# Recognition of the Escherichia coli effector NleG by a nanobody

A protein surface that mixes charged and hydrocarbon side chains poses a double problem for a binder. Nonpolar groups must be covered closely enough to exclude water, while any polar group covered along with them needs a new partner. The site considered here, on the non-LEE-encoded effector NleG of Escherichia coli, is such a surface, with leucines and prolines lying among arginines and glutamates, mostly in loops. The binder is a 116-residue nanobody.

Target sequence, possibly a single domain of the protein: MLRNRILSALPGMGGRNSLQEKISECAFTVDIEKLQCPITLEQPEKGIFVKNSDGSDVCTLFDAAAFSRLTGEDLPHPLTREPITSSMIVSQEQCIYDQAKGNFVIK

Starting nanobody: QVQLQESGGGLVQPGGSLRLSCAASGDTSGIFLMGWYRQSPGKQRELVATINSGGKTYHVYSVKGRFTISRENAKNAWYLQMNSLKPEDTGVYYCHAFEEGRPESWGQGTQVTVSS

Computed backbone of the complex, before any changes:
């Protein structure tokens, strides 16, 4: 709580930061082996789950820094080529692995 | 900017195989990631597989175990080996290059039709 209030008070955090703020909020330390980011093709140390499209329950794990750079360049979602919105960025707790789909999904 | 040209598409029966090729020309020094995308009628283009300069690969779940992306550095060429083809694999397949500091590059596409 206090840490978040301090960060929100910093100058220059307004306006165009909604995606970057959501990425920072939802990024997590990846501790599950053999997960691969589609951008870096490596297992991320810090990861982020992103829905494949705004209406999809299917999520993809990305390296948080690589995904942040992608959004900073206004590039589309790497898998679906859809525009990236803040509602597509979800927290780790919202996702579970679905073995039948071979993907993470929203609970 | 690189120029990409796909080949190897065609008509094949379910369960069959095809090998798609992507030839790159021009300045390829900036390419850090190559990919295959496909587009089914009435749908958006979607990722199929990627390969980086170090040879690591990524395949989307629907093709994992059936498709294999590969690279032949000496020829500036990339391949998609497609085995155990299904009707849902039908579409136009595009080669794609991610280049540092440049617009994305796309080929013109090659048609794959899986039908009995």
């Amino acid at each position: 709580m206090l840490r978040n209030r301090i960060l929100s008070a910093l100058p220059g955090m307004g306006g165009r930061n909604s995606l970057q703020e959501k990425i920072s909020e939802c990024a997590f330390t990846v501790d599950i082996e053999k997960l691969q980011c589609p951008i870096t093709l490596e297992q991320p140390e810090k990861g982020i789950f992103v829905k494949n499209s705004d209406g999809s329950d299917v999520c993809t794990l990305f390296d948080a820094a690589a995904f942040s750079r992608l959004t900073g360049e206004d590039l589309p979602h790497p898998l679906t080529r859809e525009p990236i919105t803040s509602s597509m960025i979800v927290s780790q707790e919202q996702c579970i692995y679905d073995q039948a789909k071979g993907n993470f999904v929203i609970k | 900017q690189v120029q990409l040209q796909e080949s190897g598409g065609g008509l094949v029966q379910p369960g069959g195989s095809l090998r798609l090729s992507c030839a790159a020309s021009g300045d390829t020094s900036g390419i850090f990631l190559m990919g295959w995308y496909r587009q089914s009628p009435g749908k958006q283009r979607e990722l199929v597989a990627t390969i980086n300069s170090g040879g690591k690969t990524y395949h989307v779940y629907s093709v994992k175990g059936r498709f294999t992306i590969s690279r032949e550095n000496a020829k500036n060429a990339w391949y998609l080996q497609m085995n155990s083809l299904k009707p849902e694999d039908t579409g136009v397949y595009y080669c794609h290059a991610f280049e540092e500091g440049r617009p994305e590059s796309w080929g013109q596409g090659t048609q794959v039709t899986v039908s009995s």

All structures here are computer models, and all effects on binding are predicted from them rather than measured. Residues are numbered sequentially along each chain, without an antibody numbering scheme.

In the starting model, the nanobody's L33 in CDR1 and N52, K56 and Y58 in CDR2 gather around target L41. Its framework residues Y37, L47 and W106 meet the target loop that carries P78, L79 and R81. Every mutation is in the nanobody, and each variant is built from and compared with the reference, the best design up to that point.

1. E104->M is, in a word, detrimental: predicted binding is far worse. In the reference, this CDR3 glutamate forms a salt bridge with target R81. Methionine has a similar reach but no charge, so it cannot pair with the arginine's guanidinium group. The variant has no reliably modelled binding mode, and the missing ion pair is a likely cause. The starting design remains the reference.

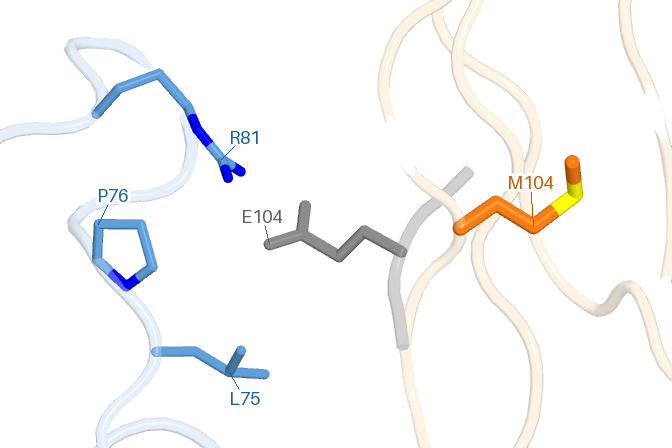
E104->M near target L75, P76 and R81, with the variant laid onto the reference pose and, as in all close-ups, the old side chain gray, the new one orange and target residues blue. In every panel, a dashed line is a polar contact in that particular model; the text counts only contacts that most of the models share.

2. Given T50->I, the variant is expected to fall far short of the reference in binding NleG. T50, in CDR2, only grazes target P38 and L41. Isoleucine might seem suited to these nonpolar neighbours, but it adds bulk and removes a hydroxyl, and the complex can no longer be modelled with confidence. Room may be limited here, although such slight contacts do not settle the question. T50 is retained.

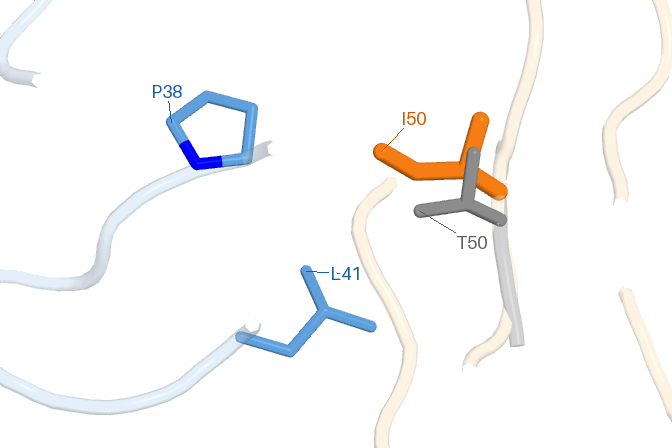
T50->I beside target P38 and L41.

3. Carrying E104->Y, the modelled complex appears far less stable than the reference. An aromatic ring can stack against arginine, so tyrosine could in principle stand in for the salt bridge to target R81. No dependable arrangement emerges, however. As with methionine, the simplest inference is that the position needs its negative charge, and the glutamate stays.

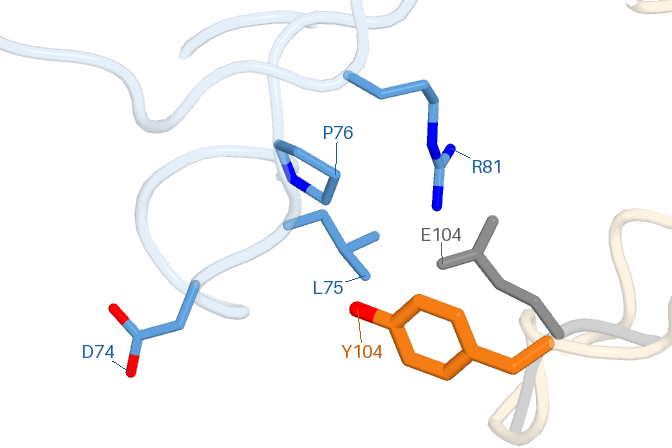
E104->Y, laid onto the reference pose, with target D74, L75, P76 and R81.

4. For L33->W, I51->F, Y58->H and H96->N together, the prediction is much weaker binding. In the reference, L33 rests on target L41, and Y58 covers target Q36, P38 and L41. I51 in CDR2 and H96 in CDR3 only brush target L41 and R81, respectively. Two larger aromatic groups and a more polar ring could upset the fit around L41, but the variant's placement is uncertain and no single mutation can be blamed. All four are discarded.

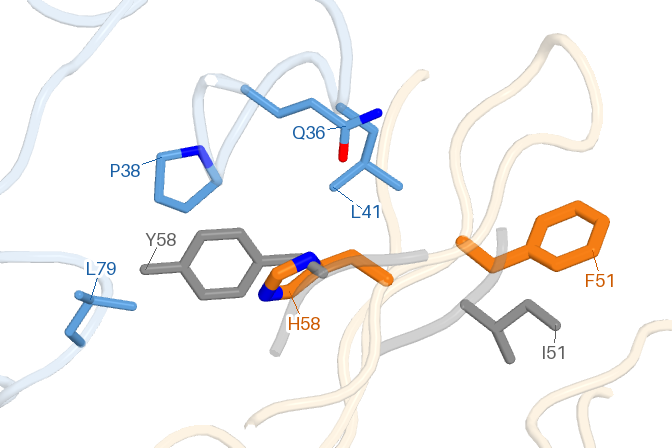
Y58->H and I51->F with target Q36, P38, L41 and L79.

5. With F98->M, the variant is expected to surpass the reference by a wide margin. F98, in CDR3, has no persistent contact with the target. The methionine lightly touches target L75, and the nanobody's E104 now lies against that leucine as well. The direct gain is small for so large an effect, so a flexible chain in place of a rigid ring may help by letting CDR3 settle closer to the surface. This variant becomes the reference.

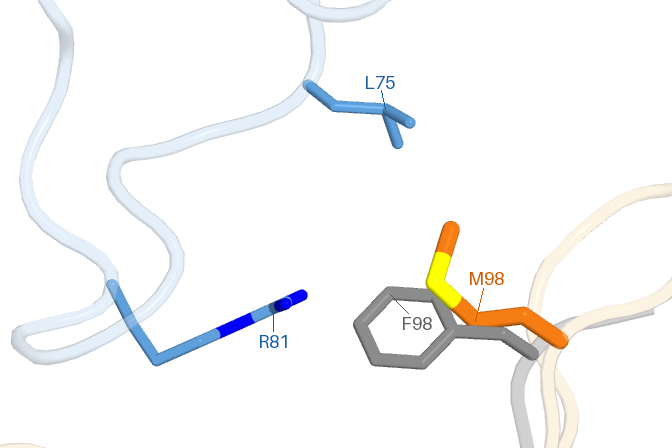
F98->M near target L75 and R81.

6. Carrying T50->V, Y58->I, M98->L and E104->W, the complex is predicted to be far less stable than the reference. The set alters the side chains facing target P38 and L41, replaces the methionine beside target L75, and removes the carboxylate paired with target R81. No trustworthy binding geometry results. The earlier substitutions of E104 suggest that losing its charge could suffice, which leaves the other three mutations unjudged. None is kept.

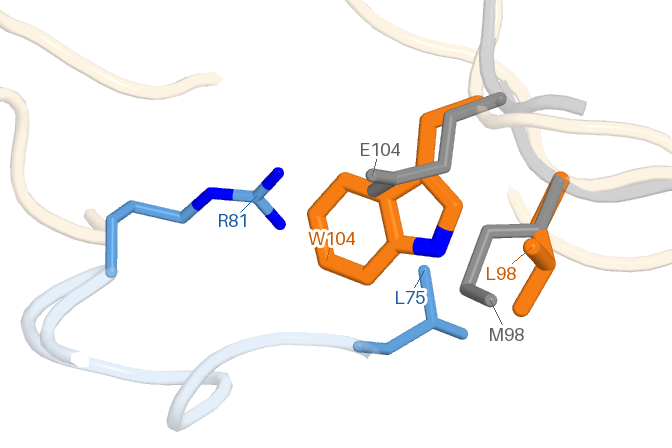
E104->W and M98->L, laid onto the reference pose, with target L75 and R81.

7. The predicted verdict on L33->V is far worse binding. L33 lies against target L41 in the reference. Valine is also nonpolar, but it is shorter and branches next to the backbone, which can alter both packing and local conformation. The modelling yields no settled complex, so the contacts cannot show which of these matters, if either. The reference is unchanged.

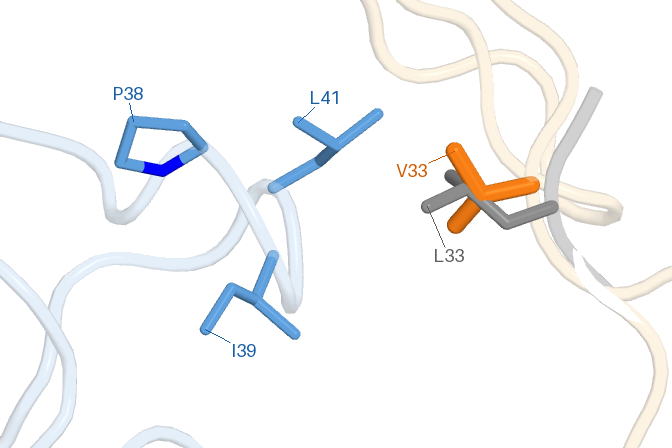
L33->V facing target P38, I39 and L41.

8. Given I31->F, M34->Q, Y58->L and E100->F, the variant is expected to bind better than the reference. Positions 31 and 34 in CDR1 make no lasting target contact before or after, and L58 covers target Q36, P38 and L41 as the tyrosine did. The visible change is in CDR3. E100 had no steady partner, whereas F100 lies against target R69, L70 and E73 in a helix and against nearby L75. The nanobody's G101 also gains a backbone hydrogen bond to target E73. A phenyl ring suits the leucines and the hydrocarbon stems of the charged residues, making F100 a plausible contributor, though this variant does not isolate it. All four mutations enter the reference.

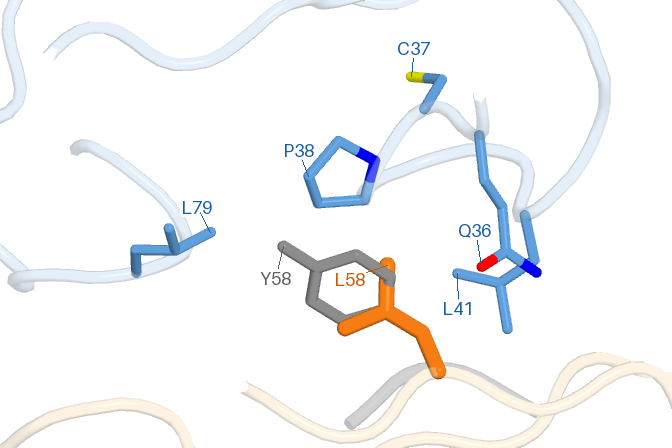
Y58->L with target Q36, C37, P38, L41 and L79.

9. With L58->K, the modelled complex appears much less stable than the reference. L58 sits over target Q36, P38 and L41, a largely nonpolar patch that accepts either tyrosine or leucine. Lysine brings a charge that is costly to remove from water, and none of these three residues can neutralize it. That penalty may explain why the variant finds no convincing position on the target. Leucine is retained.

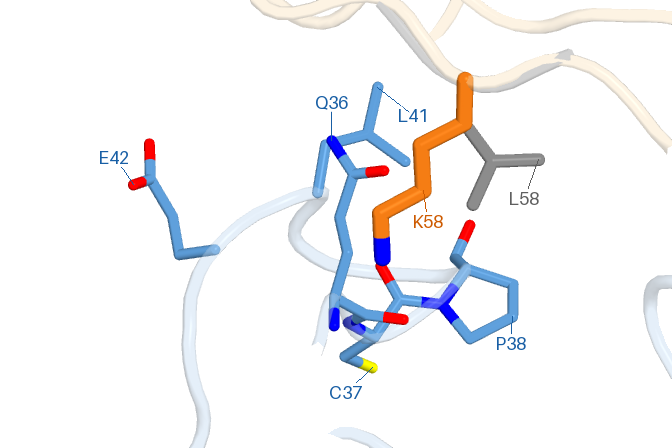
L58->K, laid onto the reference pose, with target Q36, C37, P38, L41 and E42.

10. G101->R is, in a word, unfavorable, with predicted binding worse than that of the reference. The backbone hydrogen bond from this CDR3 position to target E73 survives. The new side chain, however, places a positive charge close to target R69, and repulsion between the two arginines probably accounts for the decline. A nearby glutamate does not guarantee a welcome for a cation when another cation is also close. Glycine stays.

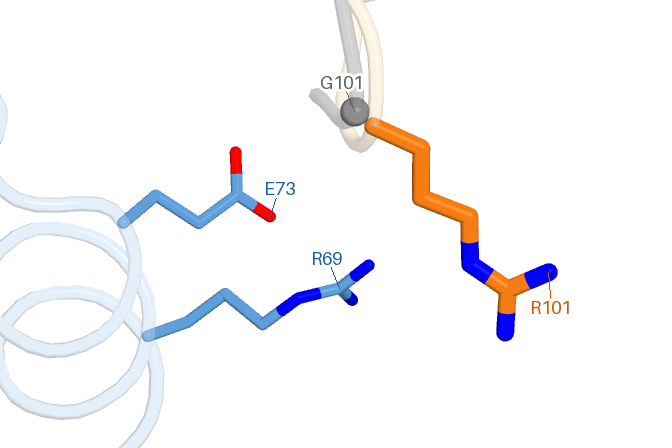
G101->R beside target R69 and E73.

11. Given E104->P, the variant is expected to bind far more weakly than the reference. E104 now serves two purposes, lying against target L75 and pairing with target R81. Proline has neither the reach nor the charge, and it also constrains the CDR3 backbone. The binding mode becomes indeterminate, consistent once more with dependence on the salt bridge. The mutation is dropped.

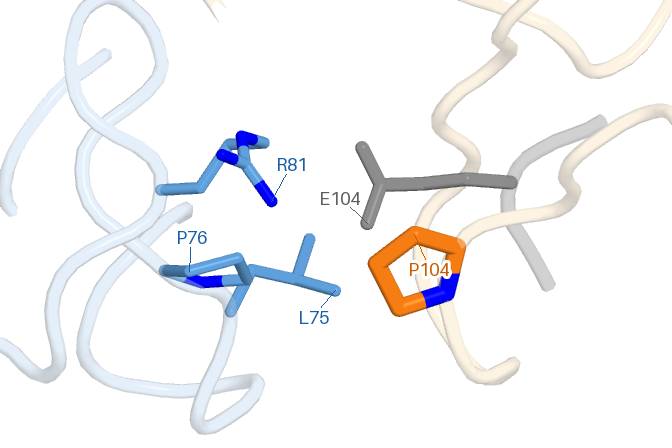
E104->P with target L75, P76 and R81.

12. Carrying E104->M on the present background, the complex is predicted to be far less stable than the reference. Methionine could plausibly preserve the contact with target L75, and the nanobody now has F100 for support. Even so, the complex cannot be placed reliably. The added nonpolar contacts apparently do not make the ion pair with target R81 dispensable, and E104 remains.

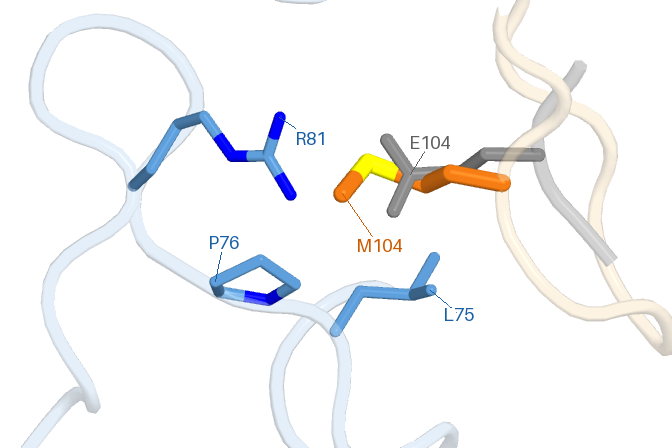
E104->M on the current reference, with target L75, P76 and R81.

13. For K56->Y, the computed outcome is far worse. K56, in CDR2, both lies against target E42 and forms a salt bridge with it. Tyrosine keeps the contact but loses the charge pairing. Elsewhere, the nanobody's L58 loses target Q36, while its F32 gains target L2 and its F100 gains target I6 and I39. These scattered changes suggest a shifted interface, in which the new nonpolar contacts do not repay the lost ion pair. Lysine is kept.

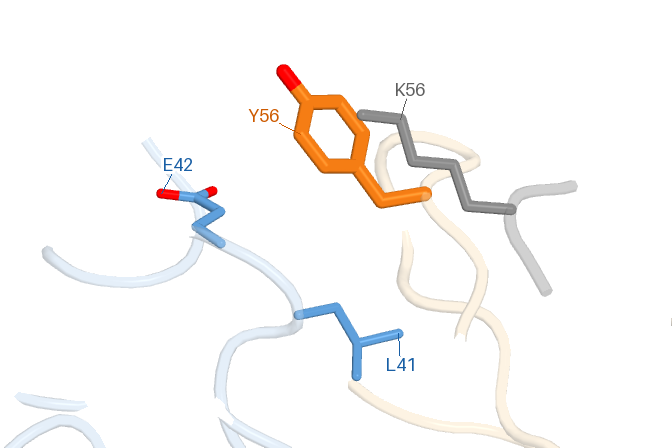
K56->Y beside target L41 and E42.

14. With L33->S, the variant is expected to outperform the reference in binding NleG. L33 at this stage touches target I39 and L41, whereas serine makes no sustained contact with the target. The contacts therefore do not explain the gain. Nor does smaller size alone, since valine fared far worse, albeit on an earlier background. An effect on the conformation of CDR1 or its neighbours is possible but unproven. The serine variant becomes the reference.

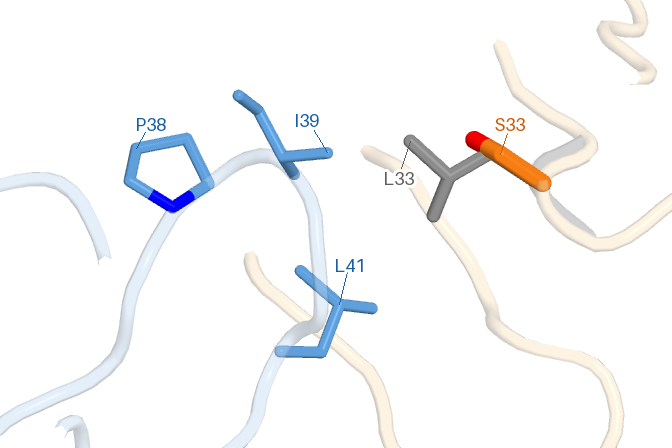
L33->S facing target P38, I39 and L41.

15. Carrying N52->L, L58->V, F100->L and G101->S, the modelled complex appears far less stable than the reference. In that reference, N52 of CDR2 rests on target L41 and forms hydrogen bonds to target E42 and the backbone of target T40. Leucine cannot make these bonds. The other mutations shorten the side chain over target P38, remove the ring from the target helix, and add a side chain beside target E73. No well-defined complex is obtained, and the loss cannot be apportioned among the four. All are set aside.

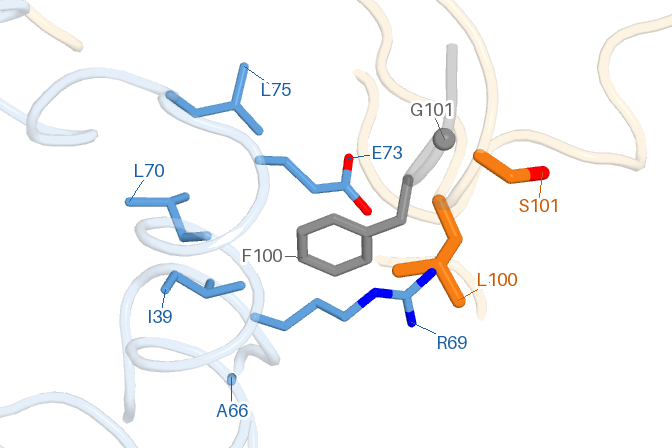
F100->L and G101->S, laid onto the reference pose, with target I39, A66, R69, L70, E73 and L75.

16. Taken alone, F100->L is predicted to make binding worse. Phenylalanine spans target R69, L70, E73 and L75, but leucine reaches only R69. The backbone hydrogen bond from G101 to target E73 disappears too, as does the contact between the nanobody's F32 and target I39. Nonpolar character alone thus seems insufficient: the broad ring probably both covers the patch and holds neighbouring residues in place. F100 is retained.

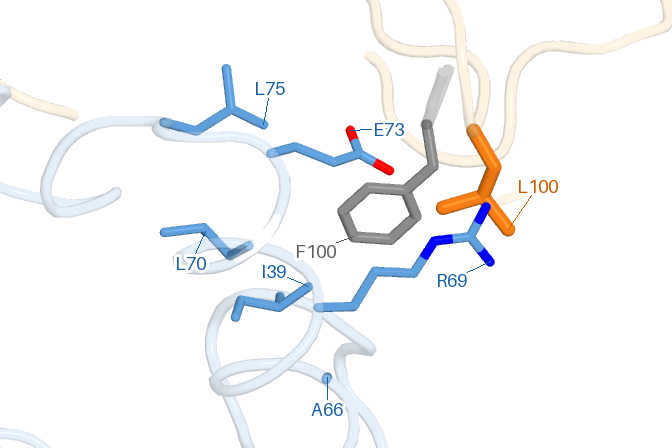
F100->L with target I39, A66, R69, L70, E73 and L75.

The best design overall is variant 14, which carries I31->F, L33->S, M34->Q, Y58->L, F98->M and E100->F. Its interface is modelled with confidence, and it is predicted to bind far better than the starting nanobody.

Final nanobody: QVQLQESGGGLVQPGGSLRLSCAASGDTSGFFSQGWYRQSPGKQRELVATINSGGKTLHVYSVKGRFTISRENAKNAWYLQMNSLKPEDTGVYYCHAMEFGRPESWGQGTQVTVSS

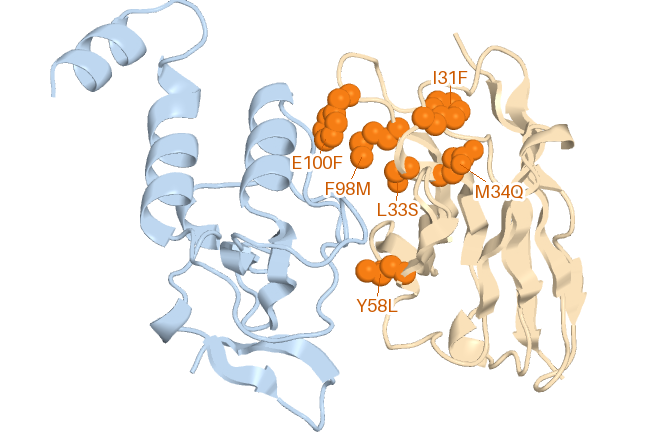
The whole final complex, with NleG in pale blue, the nanobody in pale orange and the side chains that differ from the start as orange spheres.

The predictions favor a binder that answers two opposite charges on NleG, with glutamate at nanobody position 104 for target R81 and lysine at 56 for target E42. They also favor a broad aromatic side chain at 100 over target R69, L70, E73 and L75, followed by glycine at 101, whose backbone bonds to E73. Around target P38 and L41, the preferred design has an uncharged, largely nonpolar residue at 58, threonine at 50 and a hydrogen-bonding asparagine at 52. Methionine at 98 and serine at 33 are favored for reasons that direct contacts explain poorly.

Other contacts are present in both the starting and final models but were not tested by mutation. Nanobody Y37 and L47 form hydrogen bonds to the backbone of target P78 and L79, respectively, and Y37 and W106 lie against target R81. The backbone of nanobody T57 bonds to target Q36, and nanobody Y61 rests on target K101 and G102.

The models disfavor trading either salt bridge for a neutral side chain, and placing a positive charge over target P38 and L41 or beside target R69. They also argue against isoleucine at nanobody position 50, valine at 33 and leucine in place of the ring at 100.